Designing a minibinder for a Saprospira lipoprotein

The target is a lipoprotein from Saprospira, or possibly one domain of it: MRIFIFLVLLLSLFACQKGQTVHSKWGQYSLQFPAPADSILQKDVEAYFYKSPDSIWEYQAACMQLSKEQQALSSDSLFEALLLGAALRLKPLSIQREEGPWPQKSKRYTLLGFDAAAVYELYRKEDKVYQLLIVNKQPQEVGPKEIEAFMGSFSLKEE

The starting minibinder is: MLEEILEKMKELFDEEELEEVEKVLEEFLEKVKDEVSEEEAEKILEAFLQLVYQWYKWMQGFD

Modelled complex:
């Protein structure tokens, strides 16, 4: 009796603290969410998202298949279009632009506003764009620990 | 066409948001006017706006 109860409690602790590594079917990428993520699969979009129980933290990863017309955009224009969409929703007071991990093929944006802070990272490869987003709705900075754990775990399958 | 996507954007964006979109469009057109034909610029601009529209709709679904 006592050993069984102890084992159940131990298993509950493991289940409550494990993150989830997502292996994308369409985008051929992987990354680690801080907890199990929900998924959306639609015609041209594969997305995964997690919202913390207190609704303060939101994590998103998505892969979008670009149309032929969208593929004609330069990477700068593609990323600025996606940034404009994010900015219209998040209503930031400032946006800091940085080079992403892939020179010329990635960008990182830090969005700071009254109601939220976010780090938004975009990657382009071939006919797809990949979007990584962390939002904190009690806006303190999204810190290096959260960035490294999430965006640092992002990996594209080469081939 | 450009007019068609702009009408769709009025369905989702308020006046301040549309002003910001128009500002970005003017900057984009100035940037590309000497590099591509008018027809190419219009197609690229339409693709740009369609990304903005689609992304905004997607982000609304996460709230």
């Amino acid at each position: 009796m006592r050993i069984f109860i102890f084992l159940v409690l131990l298993l509950s602790l493991f289940a409550c603290q494990k993150g989830q590594t997502v292996h994308s079917k369409w985008g051929q990428y992987s990354l680690q969410f801080p907890a199990p993520a929900d998924s959306i699969l639609q015609k041209d979009v594969e997305a995964y998202f997690y919202k913390s129980p207190d609704s303060i933290w939101e994590y998103q990863a998505a892969c979008m298949q670009l149309s032929k017309e969208q593929q004609a955009l330069s990477s700068d224009s593609l990323f600025e279009a996606l940034l404009l969409g994010a900015a219209l929703r998040l209503k930031p007071l400032s946006i800091q632009r940085e080079e992403g991990p892939w020179p010329q093929k990635s960008k990182r944006y830090t969005l700071l506003g009254f109601d939220a802070a976010a780090v938004y990272e975009l990657y382009r490869k071939e006919d797809k764009v990949y979007q990584l987003l962390i939002v904190n709705k009690q806006p303190q900075e999204v810190g290096p620990k959260e960035i490294e754990a999430f965006m640092g775990s992002f990996s594209l399958k080469e081939e | 066409m450009l007019e068609e996507i702009l009408e769709k954007m009025k369905e989702l964006f308020d006046e301040e948001e549309l002003e910001e979109v128009e500002k970005v469009l003017e900057e984009f057109l100035e940037k590309v006017k000497d590099e591509v034909s008018e027809e190419e610029a219009e197609k690229i601009l339409e693709a740009f706006l369609q990304l903005v529209y689609q992304w905004y709709k997607w982000m609304q679904g996460f709230d």

All structures here are computed, and every verdict rests on a predicted interface, not on a measured affinity.

The starting binder is the first template. Its Leu51 touches target Gln70, Leu78 and Ala81, and its Asp63 forms a salt bridge with target Arg89. What verdict would you give L51I+D63E for binding? Neutral; predicted binding is flat, and the template stays. Ile51 keeps the same neighbours and adds target Leu82, while Glu63 keeps the salt bridge. Both replacements preserve the original chemistry, which probably explains the tie.

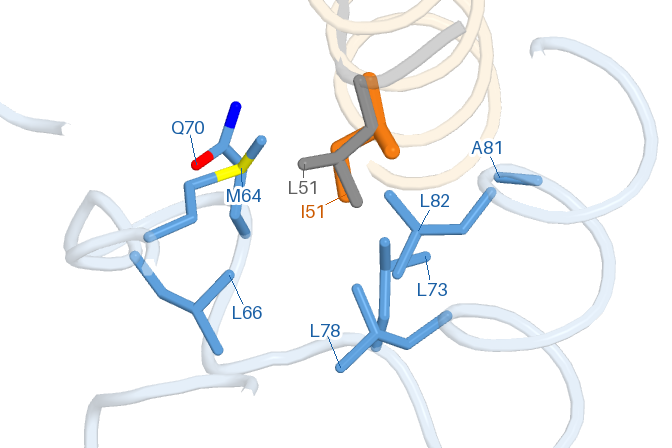
L51I near target Gln70, Leu78, Ala81 and Leu82, with the old side chain gray, the new one orange and target residues blue. In every panel, a dashed line is a polar contact in that particular model; the text follows the consensus of the predictions, so the two can differ.

Binder Val52 rests against target Ala81 and Leu84, Tyr56 against target Leu88 and Arg89, and Asp63 pairs with that arginine. Verdict on V52F+Y56V+D63S? Neutral in the prediction, so nothing is kept. The binder shifts, Val56 loses steady contact, and Ser63 hydrogen-bonds to target Lys51. Phe52 now covers target Gly85, Leu88 and Arg89, so one ring may be standing in for another.

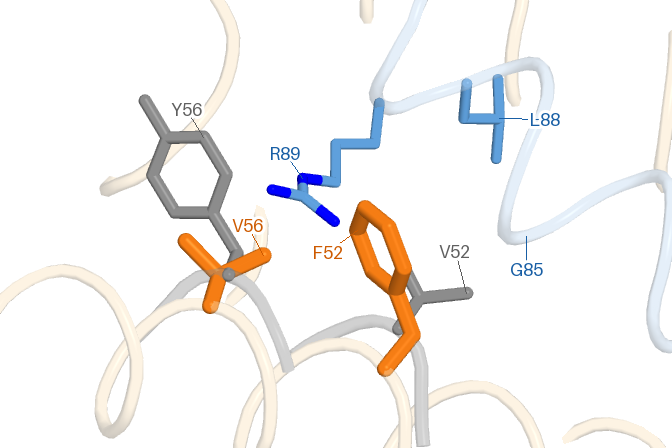
V52F+Y56V near target Gly85, Leu88 and Arg89, with the old binder laid onto the new pose.

Binder Leu51 lies by target Gln70, Leu78 and Ala81, and Tyr56 by target Leu88 and Arg89. In which direction does L51G+Y56V push predicted binding? Nowhere; it stays put, as does the template. Gly51 makes no lasting contact, and Val56 reaches only Arg89. Apparently neither large side chain is essential in this template.

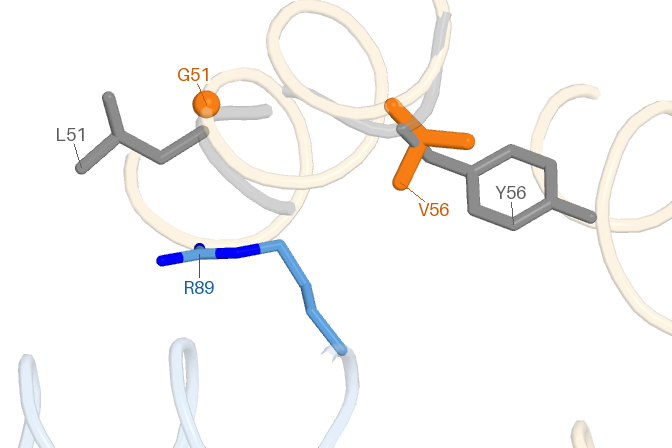
L51G+Y56V near target Arg89, with the old binder laid onto the new pose.

Binder Ala47 meets target Glu69, Gln70 and Leu73, Val52 meets target Ala81 and Leu84, and Phe62 meets target Phe49 and Gln60. Is A47N+V52Y+F62P neutral for predicted binding? Yes, and the template is unchanged. Asn47 hydrogen-bonds to target Ser67 and Tyr52 to the backbone of target Ala81, while Pro62 loses its hold. The polar gains may offset the lost aromatic packing.

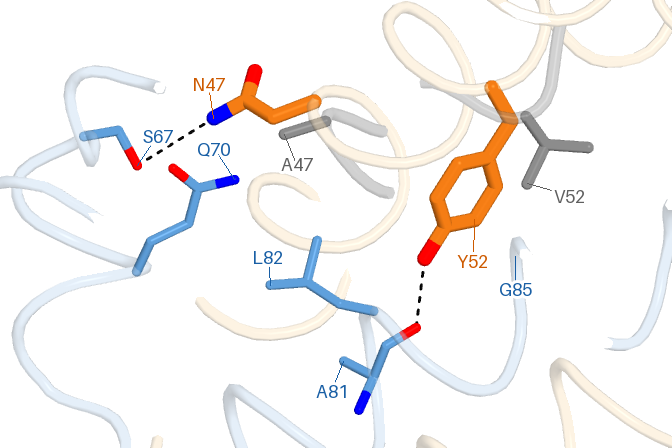
V52Y+A47N near target Ser67, Ala81 and Gly85, with the old binder laid onto the new pose.

Binder Phe48 touches target Ser77, Glu80 and Ala81, and Met59 touches target Arg89. Binder Trp55 lies against target Leu82, Gly85 and Ala86 and hydrogen-bonds to Tyr120 and Gln131. What verdict would you give F48W+W55Q+M59Q? Strongly favourable; predicted binding rises a long way, and this design becomes the template.

Trp48 hydrogen-bonds to the backbone of target Ser77 and reaches Leu84. Gln55 keeps the old tryptophan's partners and adds a bond to the backbone of target Leu82. Gln59 bonds to target Gln60, as binder Trp58 now does too. Glutamine can both donate and accept hydrogen bonds, which plausibly suits this partly polar surface, though no single replacement can take the credit.

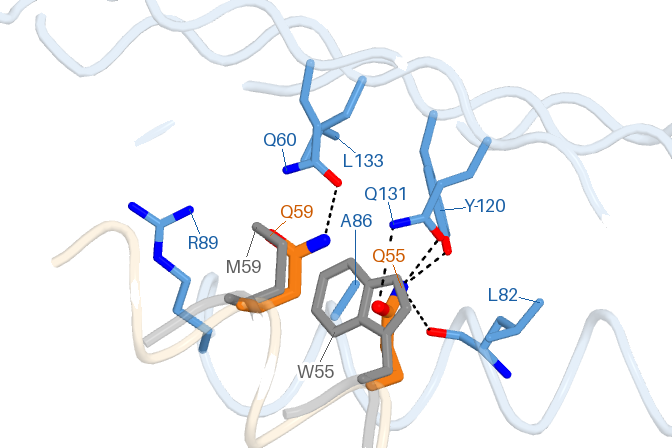
W55Q+M59Q near target Gln60, Leu82, Arg89, Tyr120 and Gln131.

In this template, Phe13 touches target Leu88, Leu51 touches target Leu78, Ala81 and Leu82, and Phe62 touches target Ile40, Phe49 and Gln60. Verdict on F13W+L51I+F62L? Detrimental to predicted binding, so it is dropped. Trp13 and Ile51 keep their predecessors' contacts, but Leu62 retains only Phe49, and binder Asp63 approaches the like-charged target Glu58. Losing the ring at 62 is a plausible cause.

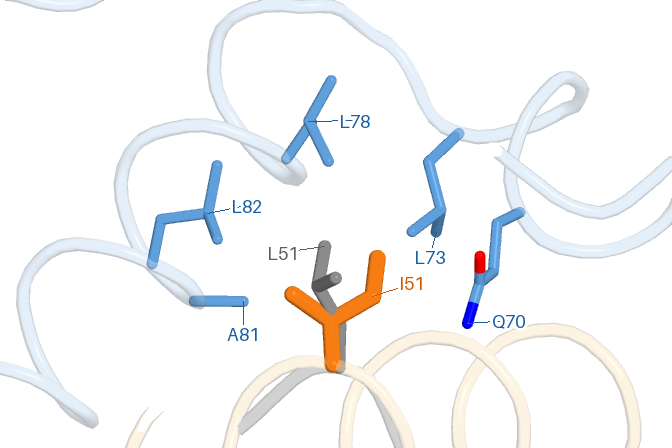
L51I near target Gln70, Leu78, Ala81 and Leu82.

Binder Val21 grazes target Leu84 and Leu88, Gln50 grazes target Gln70, and Leu51 sits among target Leu78, Ala81 and Leu82. In which direction does V21L+Q50V+L51K push predicted binding? Steeply downward, and the template stays. The design cannot be placed reliably, so its contacts are unknown. Position 51 tolerated glycine earlier, but burying a charge among hydrophobic residues may cost much more than leaving a gap.

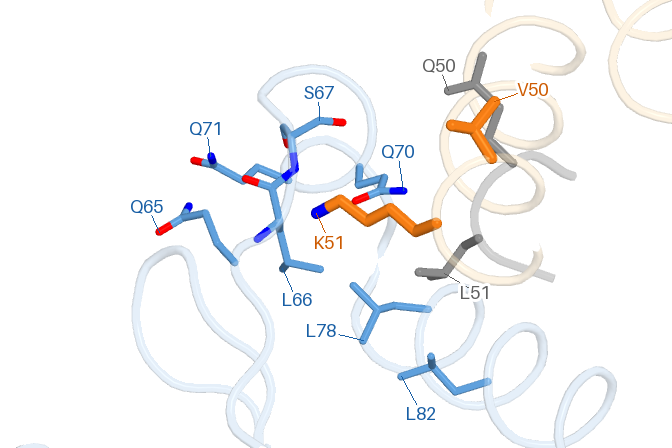
L51K+Q50V near target Gln70, Leu78 and Leu82, with the variant laid onto the earlier design's pose.

Binder Glu20 leans on target Leu88, Ala47 on target Glu69 and Gln70, and Val52 on target Ala81 and Leu84. Is E20D+A47G+V52L neutral for predicted binding? No, it is very detrimental and is discarded. All three new residues only brush the target, and binder Trp58 loses its bond to target Gln60. Two shortened side chains and a reshaped one seem to loosen the fit, and glycine may also weaken the helix.

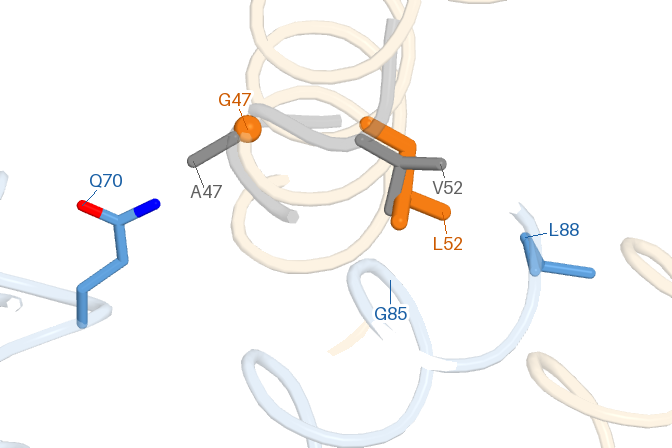
V52L+A47G near target Gln70, Gly85 and Leu88, with the old binder laid onto the new pose.

Binder Tyr56 touches target Leu88, while Gly61 has no steady partner. What verdict would you give Y56V+G61L? Unfavourable; predicted binding falls, and neither is kept. Val56 touches target Gly85 instead, and Leu61 reaches target Ile40. Binder Trp58 loses both Ile40 and its bond to target Gln60. Since Y56V was tolerated in the starting template, Leu61 displacing the tryptophan is a reasonable suspicion.

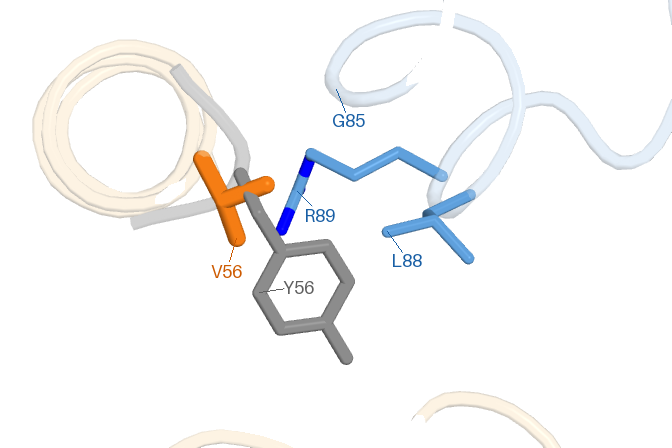
Y56V near target Gly85, Leu88 and Arg89.

Binder Phe28 skims target Ser77, Val52 touches target Ala81 and Leu84, and Gln55 bonds to target Tyr120, Gln131 and the Leu82 backbone. Verdict on F28K+V52F+Q55W? Detrimental in the prediction; the template stands. Lys28 hydrogen-bonds to Ser77. Trp55 keeps two bonds but gives up the one to the backbone. Phe52 spreads onto target Leu88, which binder Glu20 and Tyr56 both lose. The added bulk may disturb a fit that was already close.

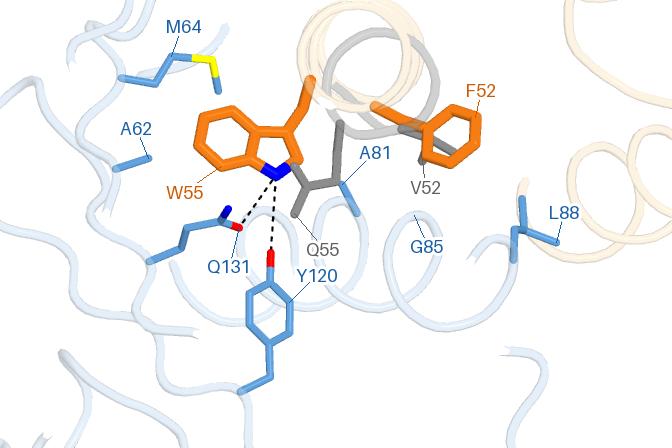
Q55W+V52F near target Ala81, Leu88, Tyr120 and Gln131.

Binder Glu20 touches target Leu88, Gln55 bonds to target Leu82, Tyr120 and Gln131, and Asp63 pairs with target Arg89. In which direction does E20D+Q55Y+D63Y push predicted binding? Far downward, so it is set aside. No trustworthy complex emerges, leaving the cause open. Tyrosine probably cannot reproduce glutamine's bonding geometry at 55, and it cannot form a salt bridge at 63.

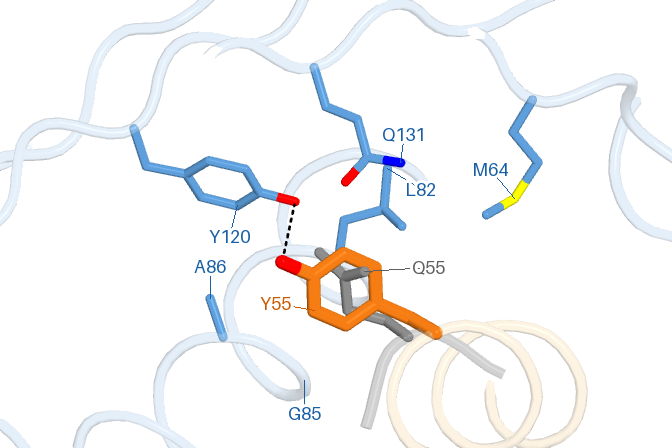
Q55Y near target Leu82, Tyr120 and Gln131.

Binder Phe28 lies lightly against target Ser77, Val52 against target Ala81 and Leu84, and Phe62 against target Ile40, Phe49 and Gln60. Is F28L+V52E+F62H neutral for predicted binding? No, it is severely detrimental, and the template remains. The binder's placement is too uncertain to give contacts. A likely liability is Glu52, which would bring a carboxylate to a nonpolar stretch of the target helix.

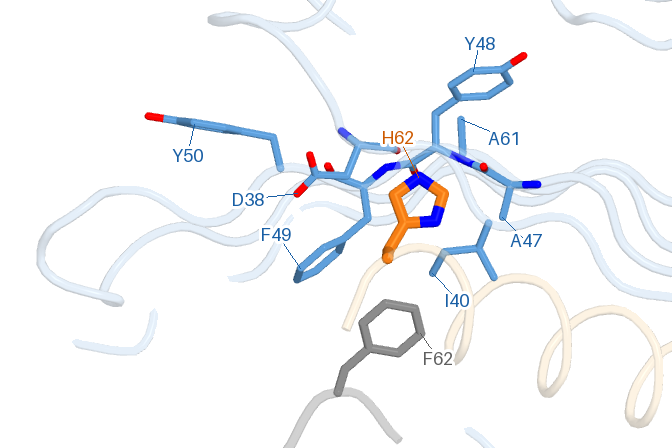
F62H near target Ile40 and Phe49, with the variant laid onto the earlier design's pose.

Binder Phe13 touches target Leu88, Gln50 brushes target Gln70, and Phe62 spans target Ile40, Phe49 and Gln60. What verdict would you give F13Y+Q50E+F62M? Unfavourable; predicted binding declines, and the design is dropped. Tyr13 and Glu50 behave like their predecessors. Met62 gains a backbone bond to target Lys51 but keeps only Phe49 of the old partners, and binder Asp63 again nears target Glu58. The echo of F62L suggests that this template prefers the broad ring.

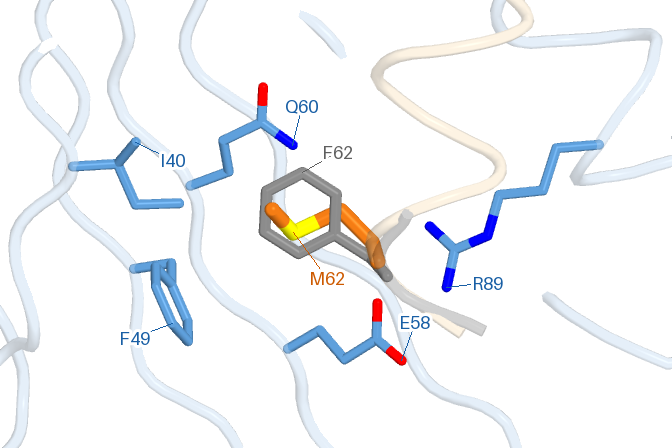
F62M near target Ile40, Phe49, Glu58 and Gln60.

Neither Gln60 nor Gly61 of the binder has a steady target contact. Verdict on Q60D+G61L? Detrimental to predicted binding, so neither is carried forward. Asp60 gains a salt bridge with target Arg89, and Leu61 touches target Ile40 and Gln42. Yet binder Trp58 again loses Ile40 and its bond to target Gln60. Both designs with Leu61 show this, suggesting that its contacts come at the tryptophan's expense.

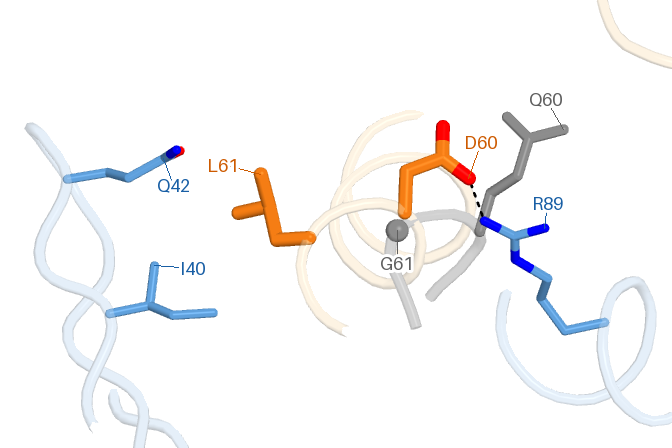
G61L+Q60D near target Ile40, Gln42 and Arg89.

Binder Trp48 bonds to the backbone of target Ser77 and covers Ala81 and Leu84, while Phe62 covers target Ile40, Phe49 and Gln60. In which direction does W48I+F62M push predicted binding? Downward, leaving the template in place. The binder shifts, Ile48 touches only Ala81, and Met62 makes just glancing contacts. Isoleucine has neither the indole's breadth nor its hydrogen-bond donor, which may matter, although F62M also appeared in an earlier decline.

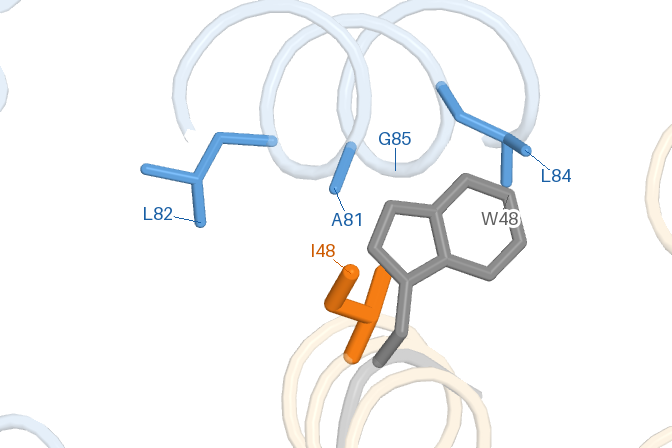
W48I near target Ala81 and Leu84, with the old binder laid onto the new pose.

Binder Tyr56 rests on target Leu88, and Gln59 bonds to target Gln60 while touching Ala86 and Arg89. Is Y56F+Q59I neutral for predicted binding? No, it is highly detrimental and is not kept. Phe56 touches target Gly85, Leu88 and Arg89, and Ile59 keeps Ala86 and Arg89, adding a backbone bond to the latter. However, neither Ile59 nor binder Trp58 bonds to target Gln60. Stranding that polar side chain may outweigh the extra packing.

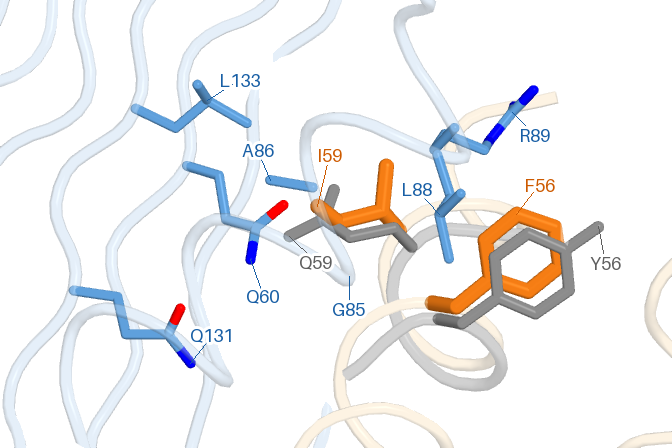
Q59I+Y56F near target Gln60, Ala86, Leu88 and Arg89.

Binder Ile44 grazes target Leu73, Ala47 touches target Glu69 and Gln70, and Val52 touches target Ala81 and Leu84. What verdict would you give I44T+A47V+V52I? Unfavourable; predicted binding drops, and the template holds. Thr44 and Ile52 keep the same neighbours and Val47 adds Leu73, so local contacts explain little. Farther away, binder Glu17 loses its salt bridge with target Lys91 and Trp58 its bond to target Gln60, perhaps because larger side chains nudge the helix.

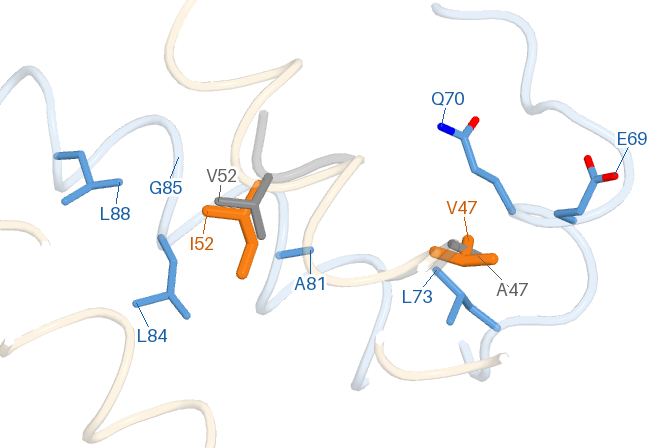
V52I+A47V near target Gln70, Leu73, Ala81 and Leu84.

Binder Phe28 only skims target Ser77, and Asp34 has no steady contact. Verdict on F28Y+D34K? Beneficial to predicted binding, and this design becomes the template. Tyr28 both rests against Ser77 and hydrogen-bonds to it, and binder Tyr56 regains target Arg89. Tyrosine keeps the ring while adding a hydroxyl, which plausibly suits a serine partner. Lys34 makes no steady contact, but an effect of its reversed charge cannot be excluded.

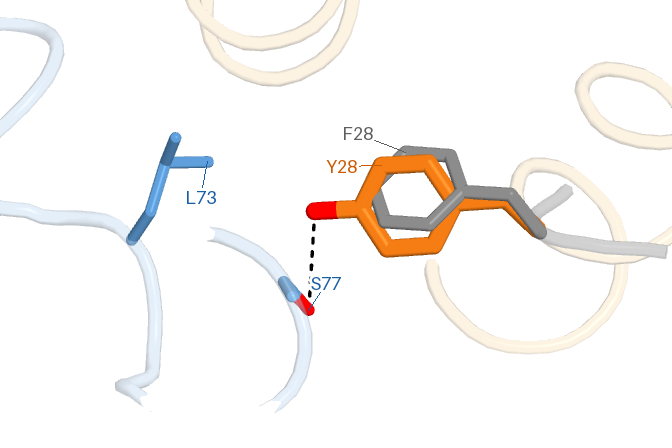
F28Y near target Leu73 and Ser77.

The best design overall carries F28Y+D34K+F48W+W55Q+M59Q and is predicted, with a confident interface, to bind far better than the start. Its sequence is: MLEEILEKMKELFDEEELEEVEKVLEEYLEKVKKEVSEEEAEKILEAWLQLVYQQYKWQQGFD

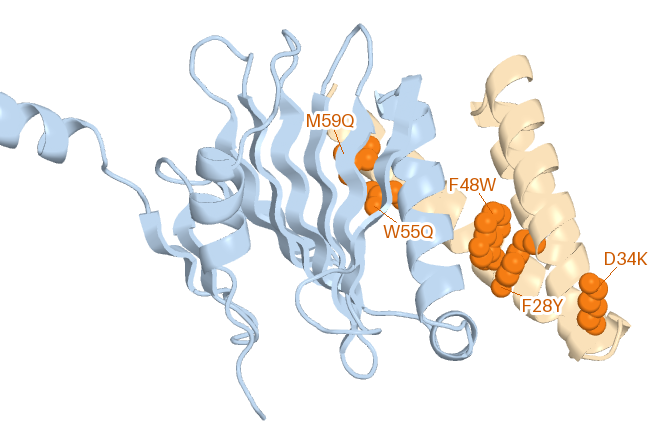
The whole final complex, with the target pale blue, the binder pale orange and the side chains that differ from the start as orange spheres.

The predictions favour a binder that lays its third helix along the target helix from Ser77 to Arg89 and combines packing with hydrogen bonds. Near target Ser77 they favour aromatic donors, Tyr28 and Trp48. They favour glutamine at binder 55, facing target Tyr120, Gln131 and the Leu82 backbone, and at 59, facing target Gln60. Binder Trp58, never itself replaced, and Phe62 cover the target's strands around Ile40. A small Ala47 and nonpolar Leu51 and Val52 complete the fit, with salt bridges from binder Glu17 and Asp63 to target Lys91 and Arg89.

The predictions argue against charges at binder 51 or 52, leucine at 61, and anything that breaks the bonds to target Gln60. Once Trp48, Gln55 and Gln59 are in place, they also disfavour larger residues at 52 or 55 and the loss of phenylalanine at 62. Because the replacements came in groups, each of these preferences is an inference.